Q: The target is UPF0102 protein TBC1_11206 from Bacteroidota.

Target sequence: MAEHNDLGRAGEEIAAKHLRDHGYTIRDTNWRFGKDEIDIIAETDNCLVVVEVKTRTSNYFGEPEVFVNSAKQRFLVRATQAYIEKNNIEKEARFDIISVILNNTTKRVHHIEDAFYPVL

Starting nanobody, numbered sequentially: EVQLVESGGGLVQTGGSLRLSCTASGSISSFRYMGWYRQVPGTQYELVAGINRDDFPLYEDSVKGRFTISRDNAKNTLYLQMNSLKPEDTGMYYCAGRIGFRRRASWGQGTQVTVSS

Co-folded model of the target and the binder:
């Protein structure tokens, strides 16, 4: 497997800790659907929260640029619907991005709630 | 039941600018997310830009730096400022809003943008 998995795994662990520290309950991580996966599935009392984690090593200043392309959006819609059905979820769903900058000197977390609207 | 109506499309030369508007029949503050989508007939819809309740923007890579999404809650209007237009930006542009994943999205009827070389 590529070394890329090690950085991504670290970022996902940091994102999961951030969520727990802020009152979220983690339901699943790396939940597979077809050929792709949802990074983190969390929840609040009112909402199922589907989280995409973006991990980078650059500490360039400026706001993190965040994008979820159409193919990923289509996947997230289908996967979230499947998760809701399989687990009998009655809550609304929300799609968040957690951006993690991680290097030898920096660990920065930027949590963007309701970051995108998946389209089929 | 909130209705969305797009305007501001038209024919423009490469390098030109257009500003799209999307006016809602009700309060746009009820939408958790709004966005602009585009389609060339025979292709899939493509996200152009989106904006959440905190006004955090998200852009498709090909429009980043050229397009700016914004909204004015007092006017119940979502905007897309499109600069440095290219022929590949040609398409039908749709405004959409959503109050929840499990609820139907609200879509406008679209406004045509045509960029000539």
């Amino acid at each position: 497997m590529a070394e890329h998995n090690d950085l991504g795994r670290a970022g996902e662990e940091i994102a999961a800790k951030h969520l727990r520290d802020h009152g979220y309950t983690i339901r699943d991580t790396n939940w597979r659907f077809g050929k792709d996966e949802i990074d983190i599935i969390a929840e609040t009392d009112n909402c199922l929260v589907v989280v995409e984690v973006k991990t980078r090593t650059s500490n360039y200043f400026g706001e993190p640029e965040v994008f979820v392309n159409s193919a990923k959006q289509r996947f997230l819609v289908r996967a979230t619907q499947a998760y809701i059905e399989k687990n009998n979820i009655e809550k609304e769903a929300r799609f968040d991005i957690i951006s993690v900058i991680l290097n030898n000197t920096t660990k920065r977390v930027h949590h963007i709630e309701d970051a995108f609207y998946p389209v089929l | 039941e909130v209705q969305l109506v797009e305007s501001g499309g038209g024919l423009v030369q490469t390098g030109g600018s257009l500003r799209l508007s999307c006016t809602a029949s009700g309060s746009i503050s009820s939408f958790r997310y709004m966005g602009w989508y585009r389609q060339v007939p025979g292709t899939q819809y493509e996200l152009v830009a989106g904006i959440n309740r905190d006004d955090f923007p998200l852009y498709e890579d090909s429009v980043k730096g050229r397009f700016t999404i914004s909204r004015d809650n007092a006017k119940n209007t979502l905007y897309l400022q499109m600069n440095s237009l290219k022929p590949e930006d040609t398409g039908m542009y749709y405004c959409a809003g959503r109050i929840g994943f499990r609820r139907r999205a609200s879509w406008g009827q679209g406004t045509q943008v045509t960029v000539s070389s």

A: All structures and outcomes here are computer predictions, with nothing measured in a laboratory.

Q: The first step makes L58→P, G100→V and F101→R in the binder. What happens?

A: The calculation strongly disfavors it and finds no reliable pose. Binder L58 originally rests on target V66, F67 and F116, while G100 only grazes target E92. Binder F101 fills a largely nonpolar patch formed by target V77, T80, I84, A93 and F95. Arginine probably suits that patch poorly, though any of the mutations could contribute.

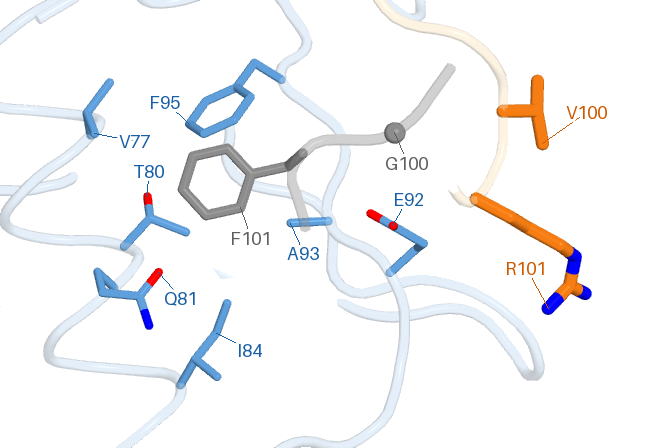
F101→R and G100→V overlaid on the earlier pose near target V77, I84 and F95, with old side chains gray, new ones orange and target residues blue. These views use one predicted model apiece and draw its polar contacts as dashes; only those that persist from model to model count as bonds in the text.

Q: What about R32→F with L58→F?

A: The pair is predicted to weaken binding. Binder F32 lies against target Y117 but gives up arginine's salt bridge to D114. Binder F58 touches target A115 in place of leucine's partners, and binder N52 loses its hydrogen bond to the target's E113 backbone.

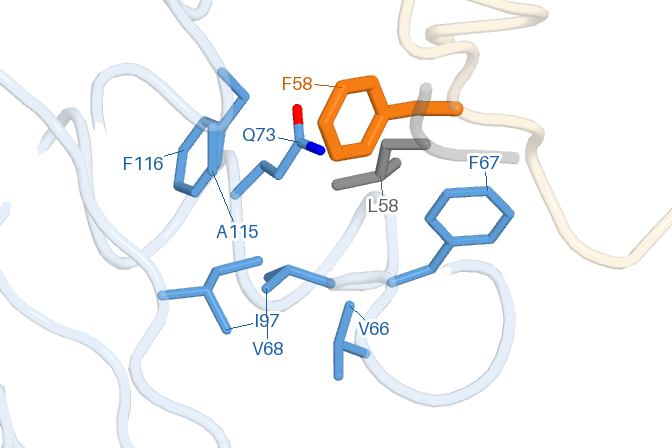
L58→F near target V66, F67, A115 and F116.

Q: And R32→Y with Y33→F?

A: Predicted binding is much weaker, with no dependable pose. Tyrosine cannot keep the salt bridge to target D114, and phenylalanine removes a hydroxyl from the ring lying on target F116 and Y117. Their effects cannot be separated.

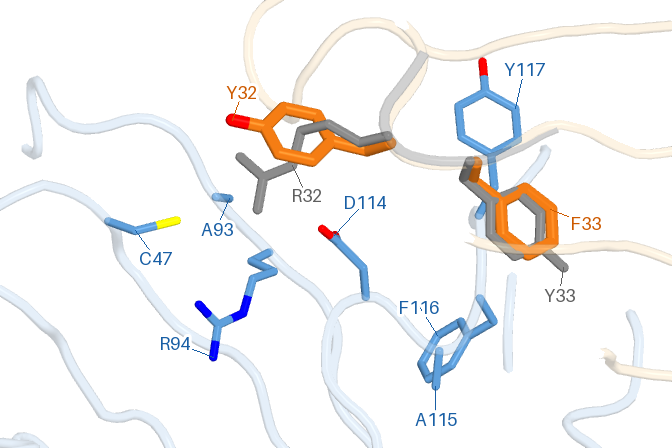
R32→Y and Y33→F overlaid on the earlier pose near target D114, F116 and Y117.

Q: What does P57→T do in CDR2?

A: It is predicted to strengthen binding and joins the best design so far. Neither residue touches the target steadily, but neighboring F56 gains contact with target A115. Releasing proline's backbone constraint may let the loop settle better.

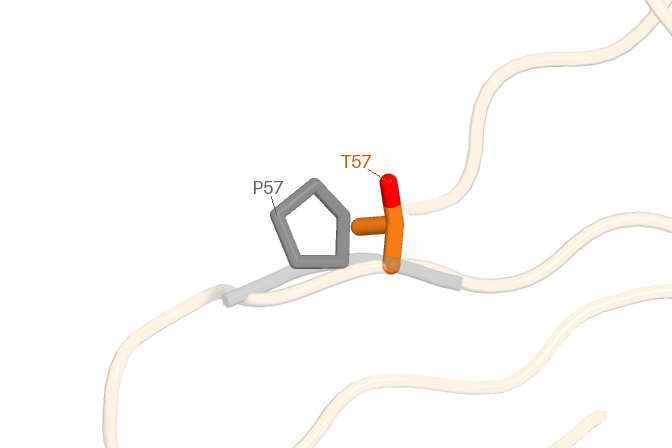
P57→T, with no target residue close enough to draw.

Q: With T57 in place, how does F56→R fare?

A: The calculation disfavors it. Phenylalanine covers target I97, I112 and A115, whereas arginine keeps only I112, and binder Y33 loses target F116. A charged side chain seems a poor match for this hydrophobic surface.

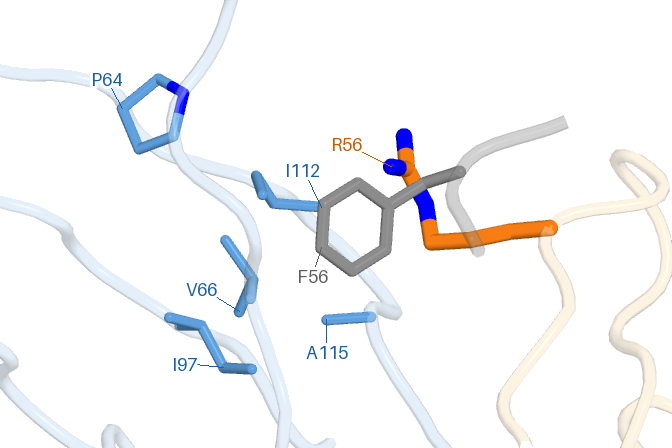
F56→R near target I97, I112 and A115.

Q: And F56→W?

A: Predicted binding is about the same, so F56 stays. Tryptophan keeps phenylalanine's partners and also reaches target V66. The site appears to accept a larger ring without rewarding it.

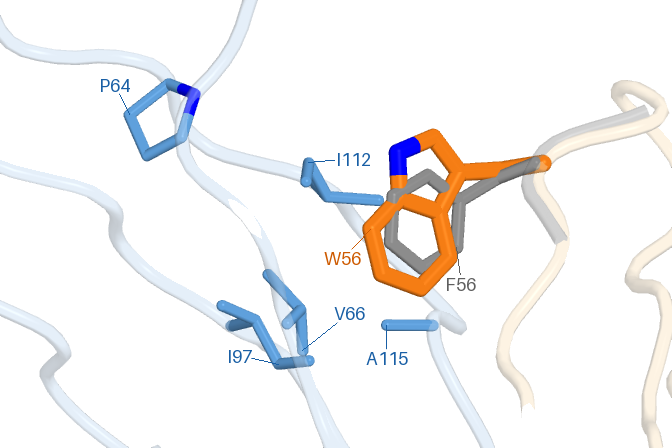
F56→W near target V66, I97, I112 and A115.

Q: What comes of R32→V, N52→I and F101→D?

A: They are heavily disfavored, and the model cannot place the binder reliably. Valine cannot form the salt bridge to target D114, and isoleucine's side chain cannot hydrogen-bond to the target backbone at E113 and D114. Aspartate would bring charge into F101's nonpolar patch. Each is a plausible cause.

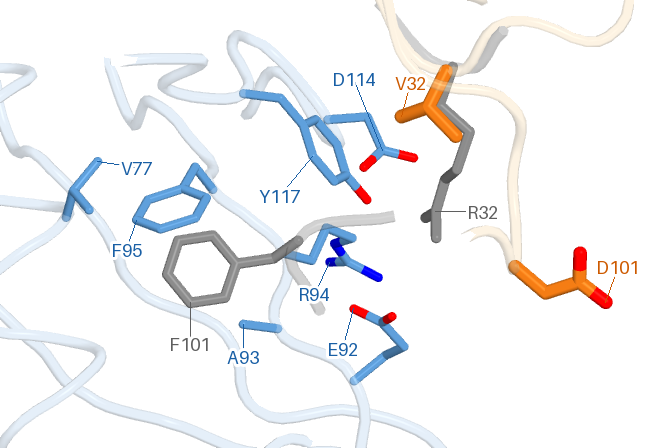
F101→D and R32→V overlaid on the earlier pose near target V77, F95 and D114.

Q: How about F56→L with A105→W?

A: This is predicted to weaken binding greatly, and the pose shifts. Binder L56 holds none of the ring's contacts with target I97, I112 and A115. Binder W105 meets target Y117 where alanine met V119. Either the lost ring or the added bulk could displace the binder.

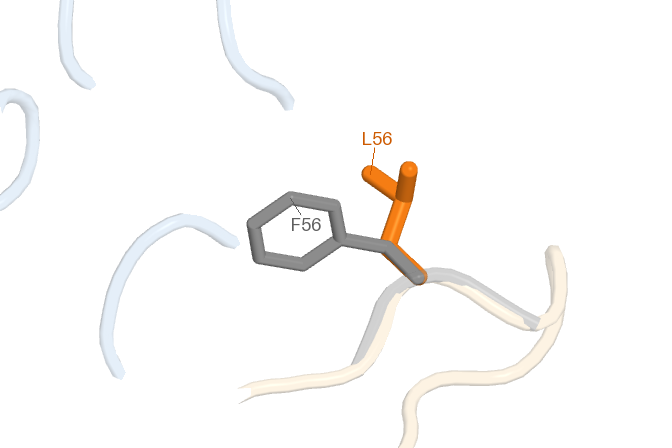
F56→L with the old binder overlaid on the new pose and no target residue close enough to draw.

Q: What follows from Y33→V and Y59→V?

A: The calculation sees little difference, and neither is kept. Binder V33 loses target A115 but retains F116 and Y117, suggesting that a smaller hydrophobic group can serve here. Binder position 59 only brushes the target before and after.

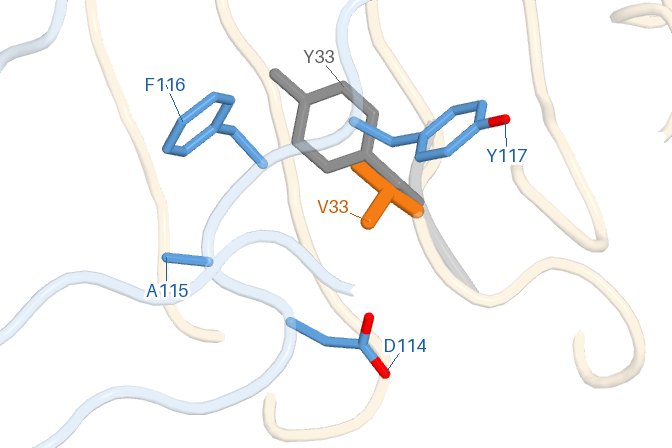
Y33→V near target A115, F116 and Y117.

Q: And Y33→E, F101→I and R102→Q?

A: Predicted binding falls sharply, and no credible pose emerges. Glutamate would put charge against target F116 and Y117, and isoleucine offers less surface than F101's ring. Glutamine may not reach the target's I89 backbone as arginine does. No single cause is isolated.

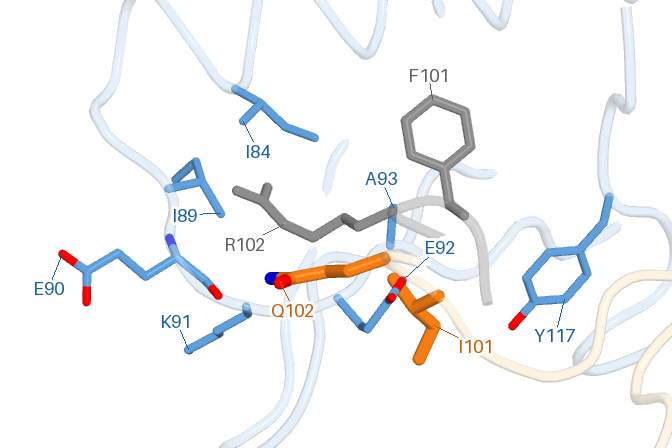
F101→I and R102→Q overlaid on the earlier pose near target I84, I89 and E92.

Q: What about R98→D with F101→L in CDR3?

A: The calculation disfavors them. Binder D98 scarcely reaches target Y117, which arginine lay against. Binder L101 leaves the nonpolar patch and merely grazes target E92. Hydrophobicity alone may be insufficient at 101, although D98 could be responsible.

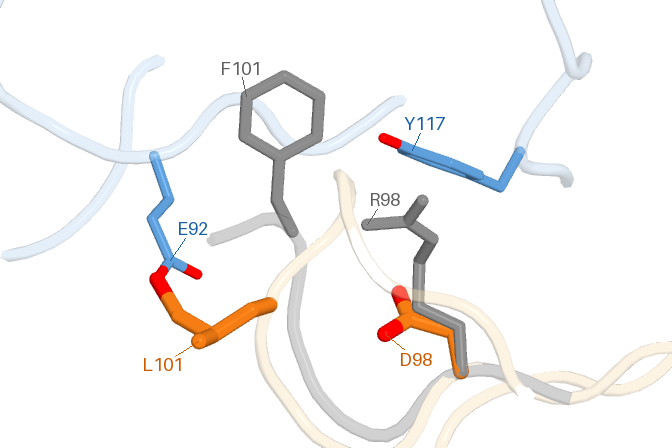
F101→L and R98→D near target E92 and Y117, with the old binder overlaid on the new pose.

Q: How do L58→I and I99→V fare?

A: Together they are predicted to strengthen binding, and both enter the best design so far. Binder I58 keeps target F116 but drops F67, while position 99 has no lasting contact either way. The contacts do not explain the gain.

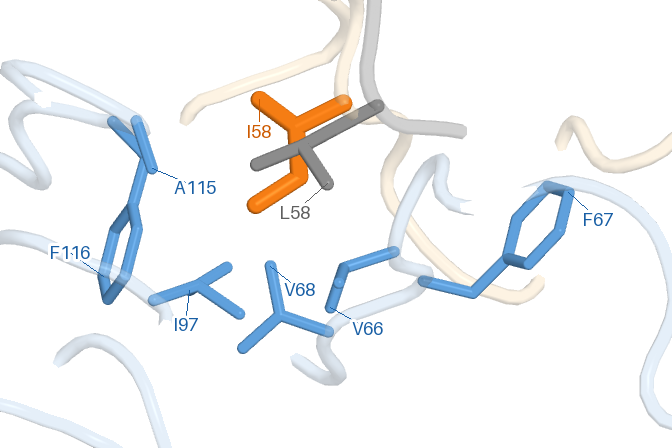
L58→I near target V66, F67 and F116.

Q: What happens with Y33→R, Y59→F and R102→H?

A: The combination is strongly disfavored. Binder R33 keeps target Y117 but loses F116, and F59 loses tyrosine's faint contacts. Binder H102 trades a hydrogen bond to the target's I89 backbone for one to K91 and touches I84, while binder F101 loses target V77. Poorer coverage of both hydrophobic sites may be the cost.

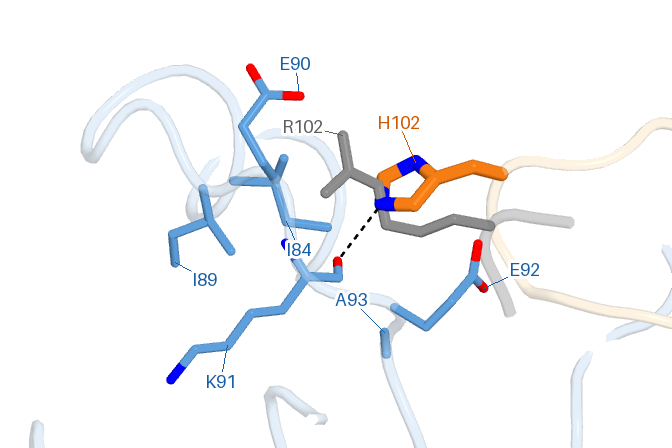
R102→H near target I84, I89, K91 and E92.

Q: And Y33→F, Y59→L and R98→P?

A: The calculation favors them, and all three carry forward. Binder F33 adds target A115 to F116 and Y117, and P98 keeps arginine's contact with Y117. Binder L59, where tyrosine hardly touched, rests on target F67 and forms backbone hydrogen bonds with V66 and V68. Binder T57 now pairs with the backbone of target P64 and V66, so CDR2 lies along the target's strand.

That pairing may explain the gain, though no single mutation can be credited. The result also suggests that R32→Y was the greater problem when Y33→F appeared earlier.

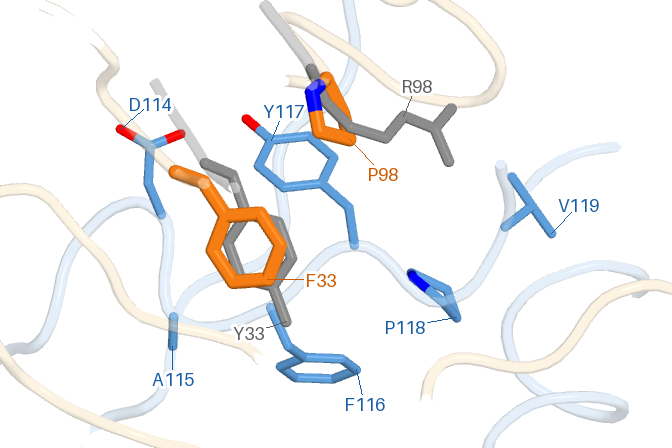
Y33→F and R98→P near target A115, F116 and Y117.

Q: What do L59→V, V99→P and R103→Y do?

A: They are predicted to weaken binding. Binder V59 preserves the strand pairing and P99 settles against target Y117, but Y103 forfeits arginine's salt bridge to target E92. Backbone hydrogen bonds also vanish between binder T57 and target P64, and between binder F101 and target A93. These losses plausibly outweigh the new packing.

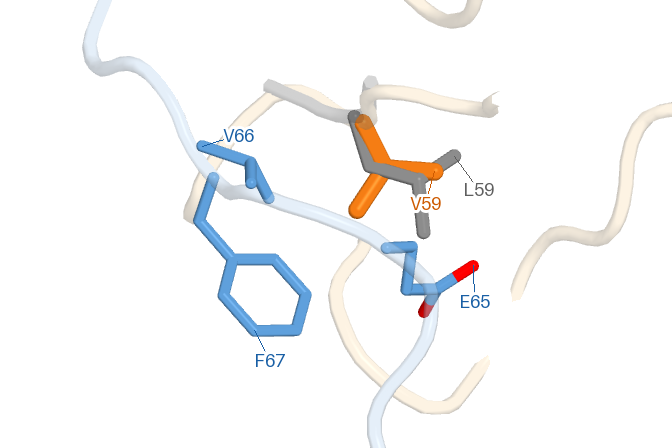
L59→V near target E65, V66 and F67.

Q: How about F33→L with N52→F?

A: Modelled binding is far weaker, without a trustworthy pose. Leucine replaces the ring on target A115, F116 and Y117, and phenylalanine removes the amide that bonds to the target's E113 backbone. Since valine was tolerated at 33 in an earlier pair, N52→F is the likelier cause.

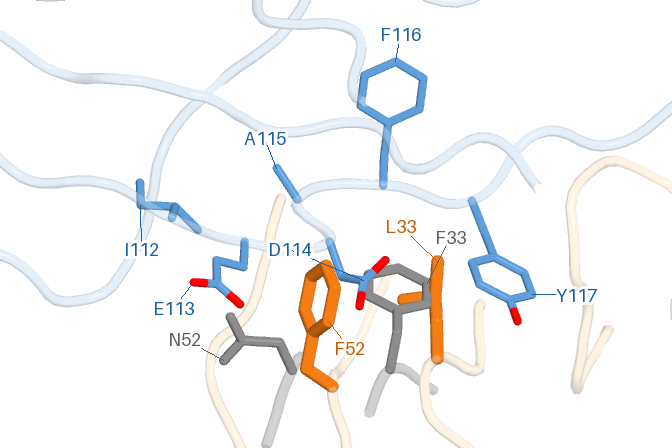
F33→L and N52→F overlaid on the earlier pose near target E113, F116 and Y117.

Q: And P98→I?

A: Predicted binding hardly changes, so proline stays. Both residues lie against target Y117. Binder F101 gains target Y117 but loses V77 and its backbone bond to A93, among other shifts that apparently balance out.

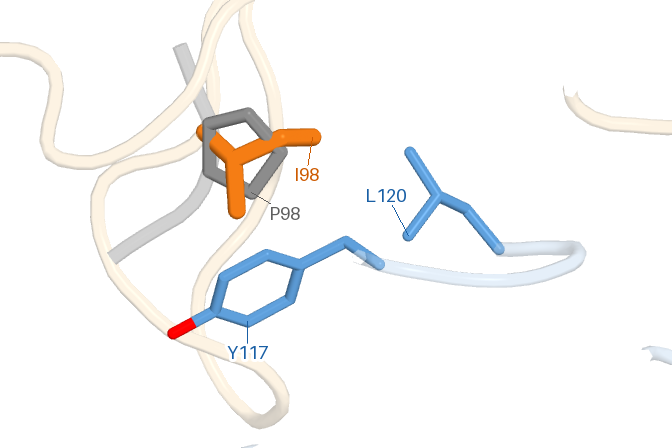
P98→I near target Y117 and L120.

Q: Which design is best overall?

A: The one carrying Y33→F, P57→T, L58→I, Y59→L, R98→P and I99→V. It is predicted to bind far better than the start, with a confidently modelled interface.

Final sequence: EVQLVESGGGLVQTGGSLRLSCTASGSISSFRFMGWYRQVPGTQYELVAGINRDDFTILEDSVKGRFTISRDNAKNTLYLQMNSLKPEDTGMYYCAGPVGFRRRASWGQGTQVTVSS

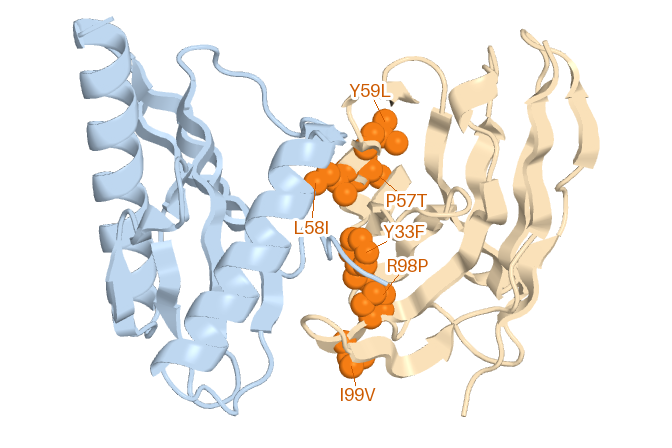
The final complex, with the target pale blue, the binder pale orange and side chains that differ from the start as orange spheres.

Q: What does this target want from a binder?

A: The predictions favor hydrophobic side chains at several sites. Binder F101 covers the patch around target V77, I84 and F95, and every variant replacing it fares worse, though each carries other mutations. Position 56 suits phenylalanine or tryptophan against target I112. Position 33 suits an uncharged, hydrophobic group on target F116 and Y117, supported by I58 and by proline or isoleucine at 98.

They also favor a CDR2 backbone that pairs with target residues P64 to V68, with threonine rather than proline at 57 and leucine at 59. The polar contacts to preserve are binder R32 with target D114, binder N52 with the target's E113 backbone, and binder R103 with target E92.

The calculations argue against charge at binder positions 33, 56 and 101, and against swapping those polar contacts for nonpolar or aromatic side chains. Of these warnings, only arginine at 56 is tested alone.